Interviewer: The target is a protein-tyrosine-phosphatase from Deinococcaceae, with this sequence: MKVLTVCLGNICRSPLAEVLVRKAFQDAGIEATVDSAGTGDWHLGELPDPRARKVAADHGIALTHPARQLSAQDFSDFDHILVMDEQNLRTVKKLQPTTSKARVKMIRDFDPLGKGAVPDPYYGTDEDFQVVWTMLERAANGFAASVAEQQTVQL
The starting minibinder design is: QREDERARAALAKQLYKALEELRSARNLDSLEKILDAIERMMHRARRRYQDSPSLMALLRRFYRDFDDLYNERADRFEEEEEAERF

Backbone model:
Amino acid sequence: MKVLTVCLGNICRSPLAEVLVRKAFQDAGIEATVDSAGTGDWHLGELPDPRARKVAADHGIALTHPARQLSAQDFSDFDHILVMDEQNLRTVKKLQPTTSKARVKMIRDFDPLGKGAVPDPYYGTDEDFQVVWTMLERAANGFAASVAEQQTVQL
Amino acid sequence: QREDERARAALAKQLYKALEELRSARNLDSLEKILDAIERMMHRARRRYQDSPSLMALLRRFYRDFDDLYNERADRFEEEEEAERF
Repeated sequence: MKVLTVCLGNICRSPLAEVLVRKAFQDAGIEATVDSAGTGDWHLGELPDPRARKVAADHGIALTHPARQLSAQDFSDFDHILVMDEQNLRTVKKLQPTTSKARVKMIRDFDPLGKGAVPDPYYGTDEDFQVVWTMLERAANGFAASVAEQQTVQL
Repeated sequence: QREDERARAALAKQLYKALEELRSARNLDSLEKILDAIERMMHRARRRYQDSPSLMALLRRFYRDFDDLYNERADRFEEEEEAERF
């Protein structure tokens, strides 16, 4: 199972989603590779936003990999691509080759409290990053539960 | 400060002119080109003004208006394109 989380800049939302999806799979006993990328190019090579790093560190998790841009190879390398908002979804689907089997969905499709976007906290405050963390934690756990249900189905 | 007030007024004018361009988009392709230009402008402004609470509040408010308008317009264009295909 290979999962890619995607937002605009790969410094705020998708790094948090990456670690929360990885944690949710670990807690469910599901073997998976999780990575993240951005649709834009203006943060390439930057560490995650200090506010994102702080909220993750408050939960004992380090965010360490630098921002990278989504590439055509990612559609071959990953089984699931989880985006943060409708803008991300449109961009990723436009870039997806017609031969790709990667499943592209908004991550909050798996949020038990309701579907929608994960708002971009880049222009906000530390409190916005706490809200994002809570949304992503719910959605990541819901996604892992969905995968676990599929794996227990007898064929 | 007076320089911050001038920068805020100029940025506000630039941002809301960009919002009007987004409103005037005629199809999804032009909407996406305007979106890219706005995103680049906002990221440059954020990097330049990140230490100014006043300018950051302006950027945050514009982001909300921009995001709402973009999604409304994109949804409408996608519905129109889908209807034309079927």
Every structure and every outcome discussed here is computed by a structure prediction model; none has been measured in an assay. The first mutant is L35T/E78I. What do those two residues do beforehand?

Designer: Both are the binder's. L35, on helix 2, packs against the target's Q87, and E78, on helix 3, forms a salt bridge with the target's R90. The double mutant comes out behind in the prediction, so the starting design remains the best design so far. The model finds no reliable placement for the mutant, so its new contacts can't be read. Isoleucine has no charge to offer R90, which may be part of the problem, but the two substitutions aren't separated.

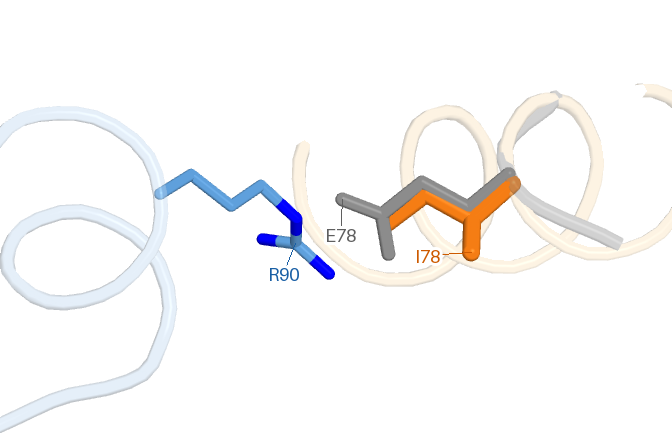
E78I, with the old side chain in gray, the new one in orange and the target's R90 in blue, laid onto the earlier design's pose. Dashes in these pictures mark polar contacts in a single prediction; some don't hold up in repeat predictions, and the text doesn't count them.

Interviewer: Next is M42F/E78D. This one keeps the acid at 78 but shortens it. What is at stake?

Designer: M42, on helix 2, packs on the target's Y123, while E78 holds its salt bridge with R90. The predicted effect is strongly negative, and the starting design still stands. Again there is no dependable pose to inspect. Phenylalanine is bulkier and stiffer than methionine, and aspartate reaches less far than glutamate; either could hurt, and the pair doesn't say which does.

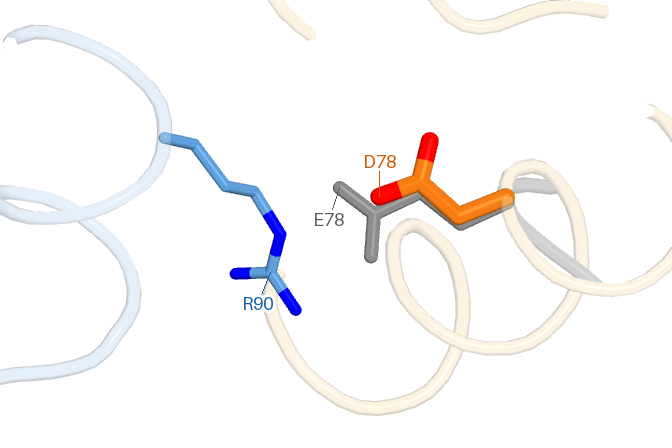
E78D beside the target's R90, laid onto the earlier design's pose.

Interviewer: M56F/Y63I changes two residues on helix 3. What do they touch?

Designer: M56 packs on Y123 of the target, and Y63 packs on both D120 and Y123. This mutant, too, falls far behind in the prediction, and nothing is carried forward. Its binding pose is too uncertain to show what replaces those contacts. One plausible factor is that isoleucine lacks the aromatic ring that Y63 lays against Y123, though M56F may be just as much to blame.

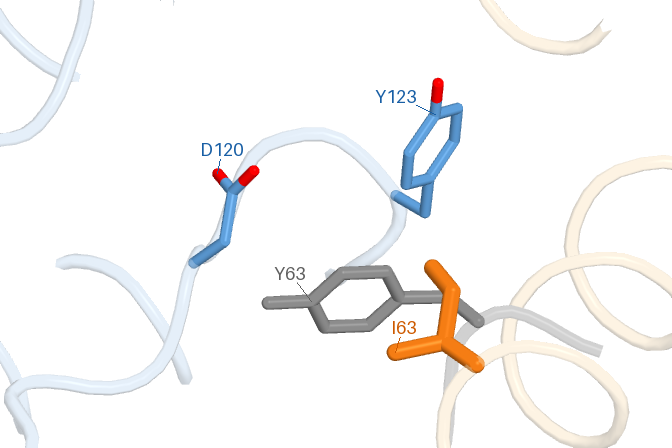
Y63I near the target's D120 and Y123.

Interviewer: Now a single substitution, D36F. What does the aspartate do on helix 2?

Designer: Very little: D36 makes only marginal contact with the target's W42. The mutant comes out ahead in the prediction and becomes the best design so far. F36 now packs on T39 and W42, while the binder's H43 loses its packing on the target's H43. The likely reason is that a nonpolar aromatic ring suits the surface beside a tryptophan better than a charged carboxylate does.

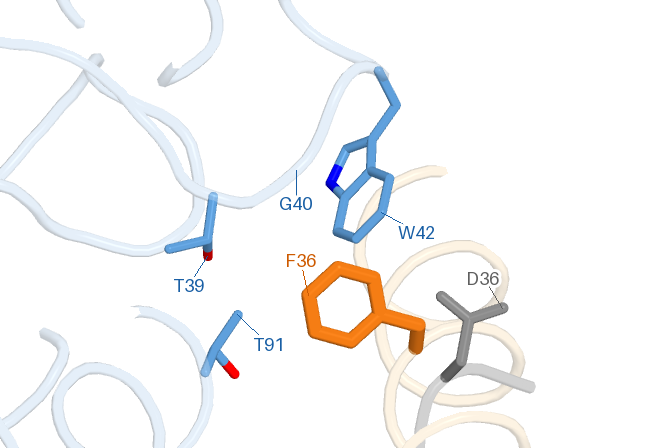
D36F near the target's T39, G40, W42 and T91.

Interviewer: With F36 in place, the next mutant is L35M/D75R. The second substitution reverses a charge. What surrounds it?

Designer: D75, on helix 3, has a salt bridge with the target's R90 but also sits close to E86, a like charge. L35 packs on Q87. The predicted effect is positive, and large, so both substitutions are carried forward. M35 still packs on Q87. R75 now pairs with E86 and sits near R90 instead, trading one attraction and one repulsion for another. The contacts alone don't explain so large a gain, but the binder's E78 can still balance R90's charge, which may make the exchange affordable.

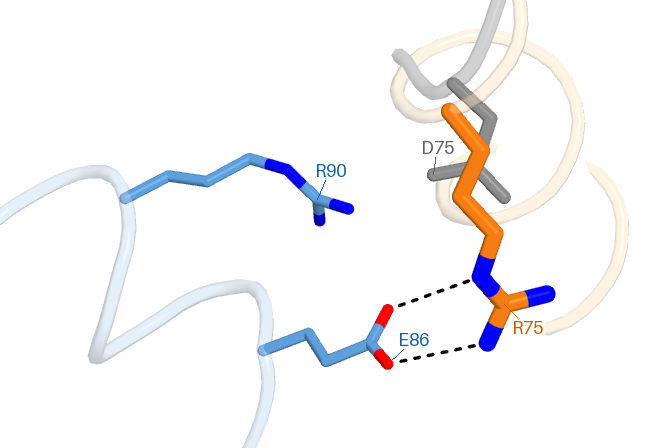
D75R between the target's E86 and R90.

Interviewer: R47K/E78D makes two conservative changes, each keeping its charge. What are the originals doing?

Designer: R47, on helix 2, hydrogen-bonds to the target's H43 and forms a salt bridge with E46. E78 packs on R90 as well as pairing with it. The mutant comes out behind, leaving the L35M/D75R design in front. K47 keeps the salt bridge but loses the hydrogen bond to H43; D78 keeps its salt bridge but loses the packing. Elsewhere, M35 lets go of Q87 and E32 of its salt bridge with K94. The shorter acid and the lost hydrogen bond both look unhelpful, but their shares can't be told apart.

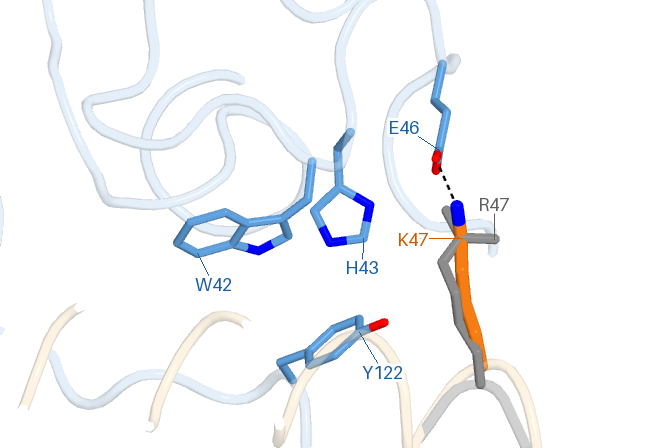
R47K near the target's W42, H43, E46 and Y122.

Interviewer: F36L/Y70W swaps one ring for an aliphatic chain and another for a larger ring. Where do they sit?

Designer: F36 now packs on the target's L8, W42 and T91, and Y70, on helix 3, packs on Q87. This mutant lands far behind in the prediction and is dropped. L36 keeps no lasting contact with the target, whereas W70 still packs on Q87. The binder's N71 also loses its hydrogen bond to R90. Leucine has no flat aromatic face to set against W42, a likely handicap, although Y70W may contribute.

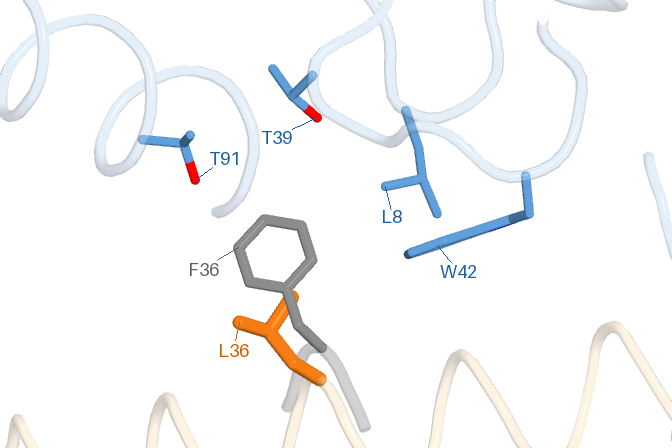
F36L near the target's L8, T39, W42 and T91.

Interviewer: D29P stands alone. What does D29 contribute?

Designer: It sits on helix 2 and forms a salt bridge with the target's K94. The predicted effect is negative, so D29 stays. P29 touches nothing steadily, and E32 loses its own salt bridge with K94. M35 and F36 also give up contacts, with Q87 and L8 respectively. Proline removes the charge and tends to disturb helices, which would fit losses that spread beyond position 29.

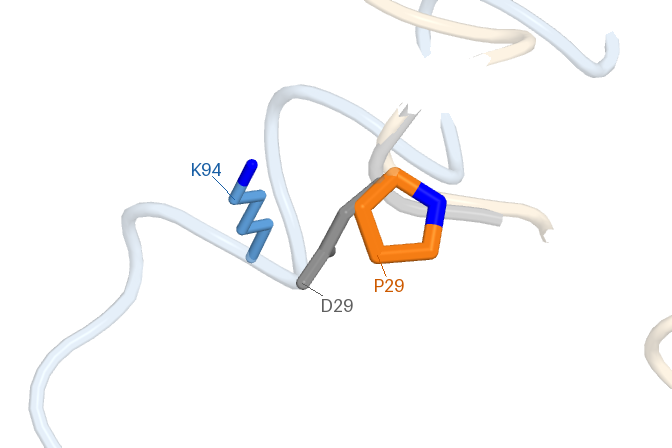
D29P near the target's K94.

Interviewer: D29G/E32K alters both acids facing K94. How does that fare?

Designer: D29 and E32 each form a salt bridge with that lysine beforehand. The mutant comes out far behind, and the best design so far is unchanged. No trustworthy pose emerges, so there are no new contacts to describe. The inference rests on charge: the glycine removes one negative partner, and the new lysine puts a positive charge where K94 had an opposite one.

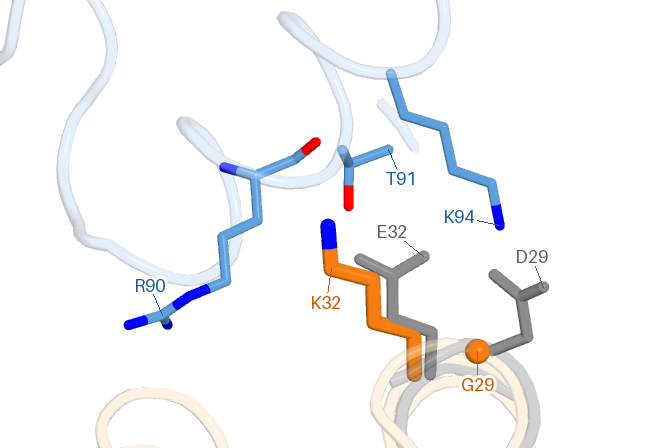
E32K and D29G near the target's R90, T91 and K94, laid onto the earlier design's pose.

Interviewer: R46Y replaces an arginine in the middle of helix 2. What are its surroundings?

Designer: R46 packs on the target's Y122 and Y123 and its side chain hydrogen-bonds to the backbone of Y122, but it lies close to R51, another positive charge. The prediction puts the mutant about level, so it isn't adopted. Y46 keeps the packing on both tyrosines and hydrogen-bonds to R51. Meanwhile, the binder's Y63 loses its packing on D120. Relief from the like charge may be offset by the contacts given up.

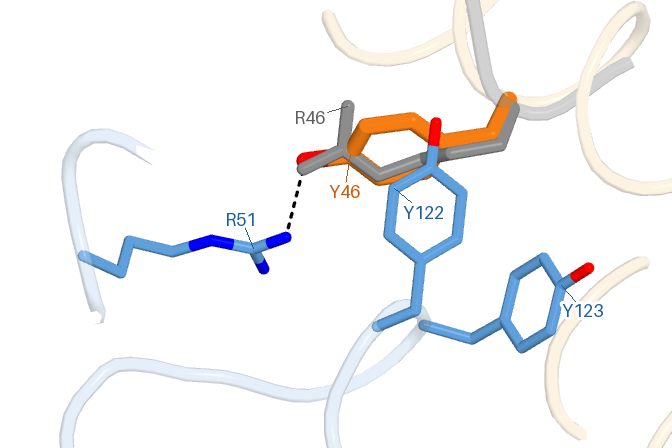
R46Y near the target's R51, Y122 and Y123.

Interviewer: R47Q/Y70K returns to two positions already seen. What changes in character?

Designer: R47, which bonds to H43 and E46, loses its charge; Y70, which packs on Q87, loses its ring. The predicted effect is heavily negative, and neither substitution is kept. Q47 holds no stable contact, and K70 only grazes Q87. E39 also loses its hydrogen bond to Q87. A neutral glutamine can't form a salt bridge with E46, and lysine has no aromatic surface, so both changes are plausible culprits.

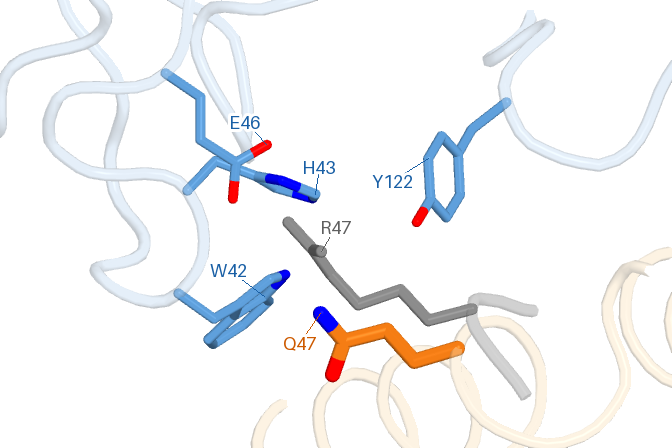
R47Q near the target's W42, H43, E46 and Y122.

Interviewer: E39I/R47Y removes two charges from helix 2. What does E39 do?

Designer: E39 packs on L8 and W42 and hydrogen-bonds to Q87, though it sits near D120, a like charge. R47 has its usual partners, H43 and E46. The mutant comes out behind in the prediction. I39 retains the packing but not the hydrogen bond, and Y47 finds no steady partner. Losing polar contacts without gaining new packing is a reasonable explanation, shared between the two.

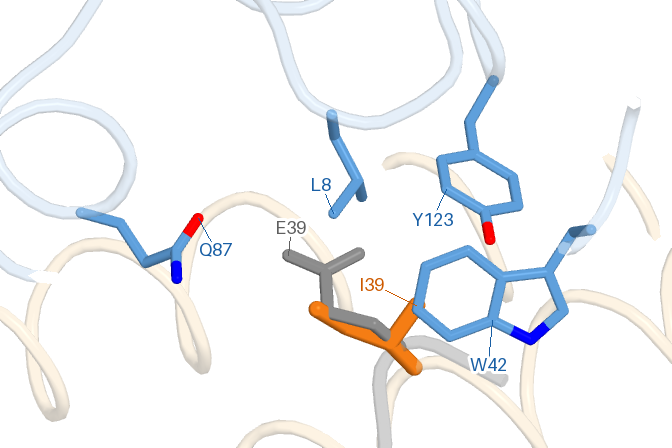
E39I near the target's L8, W42, Q87 and Y123.

Interviewer: F36Y/H43L adds a hydroxyl at one position and removes a polar ring at the other. What is there to lose?

Designer: F36 packs on L8, W42 and T91. The binder's H43 packs on L8, W42 and Y122 and hydrogen-bonds to the target's W42 and H43. The mutant finishes far behind, so both originals stay. Y36 hydrogen-bonds to D41 but loses all the packing F36 had. L43 still packs on W42 and Y122, without the side chain's hydrogen bonds. The tyrosine's polar group may favor D41 over the nonpolar patch, but the pair leaves the blame divided.

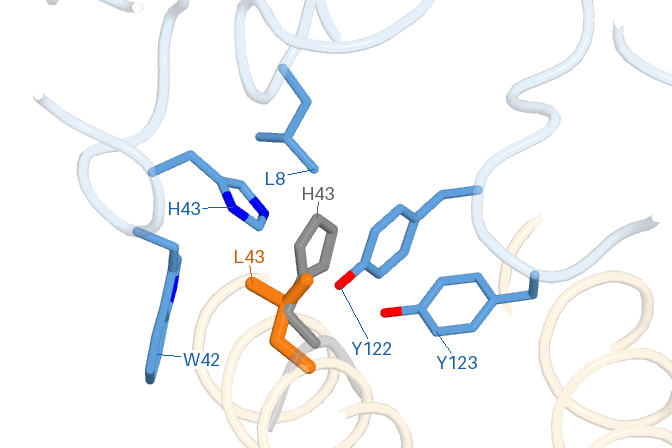
H43L near the target's L8, W42, H43, Y122 and Y123.

Interviewer: M42S/R46Y brings back the tyrosine at 46, now with a serine at 42. What does the prediction say?

Designer: Beforehand, M42 packs on Y123, and R46 packs on Y122 and Y123 near the like-charged R51. The double mutant comes out ahead and becomes the best design so far. S42 hydrogen-bonds to Y123 while still packing on it, and Y46 again bonds to R51. Since R46Y alone is roughly neutral, the serine probably matters, perhaps through that polar contact, though it isn't tested by itself.

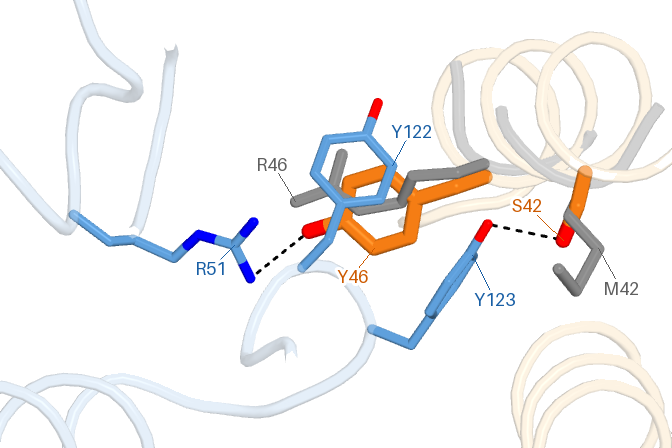
R46Y and M42S near the target's R51, Y122 and Y123.

Interviewer: And R47H/Y63W, made on that design?

Designer: R47 still bonds to H43 and E46, and Y63 packs on Y123. The mutant comes out behind, and the previous design holds its place. H47 makes no lasting contact, while W63 packs on both D120 and Y123. The added packing evidently doesn't compensate; losing arginine's charged reach to E46 is a likely cost.

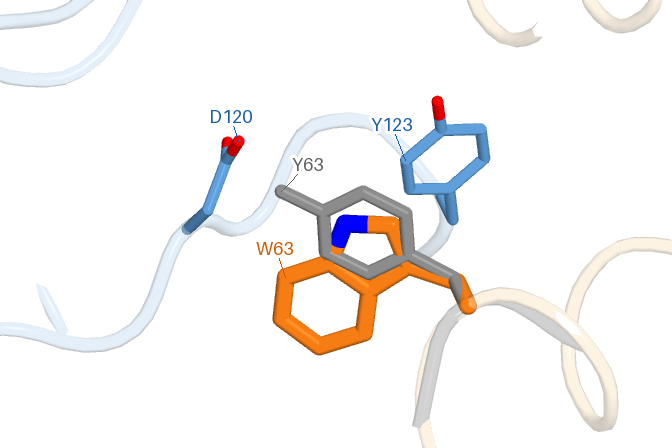
Y63W near the target's D120 and Y123.

Interviewer: Which design is the overall best, then?

Designer: The M42S/R46Y mutant, which also carries D36F, L35M and D75R. It is predicted to be far better than the start. Its sequence is: QREDERARAALAKQLYKALEELRSARNLDSLEKIMFAIERMSHRAYRRYQDSPSLMALLRRFYRDFDDLYNERARRFEEEEEAERF

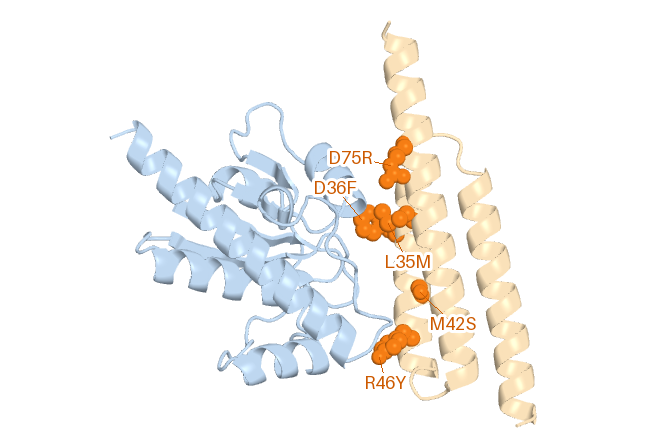
The whole final complex, with the target in pale blue, the binder in pale orange and the side chains that differ from the start as orange spheres.

Interviewer: What does this target want from a binder?

Designer: The predictions favor a nonpolar aromatic at 36, against L8, T39, W42 and T91. Phenylalanine beats aspartate there on its own; leucine and tyrosine fare badly, though only in pairs. Near K94, they favor acids at 29 and 32, and proline at 29 is best avoided.

At 47, arginine serves H43 and E46, and lysine, glutamine, tyrosine and histidine all appear in losing pairs. Around Y122 and Y123, serine at 42 with tyrosine at 46 is favored as a combination. Keeping tyrosine at 63 and 70, and histidine at 43, is the cautious choice.

On helix 3, arginine at 75 answers E86 while glutamate at 78 answers R90; the gain at 75 arrives together with methionine at 35. Above all, avoid giving up a matched charge or the aromatic packing on W42 without a replacement contact.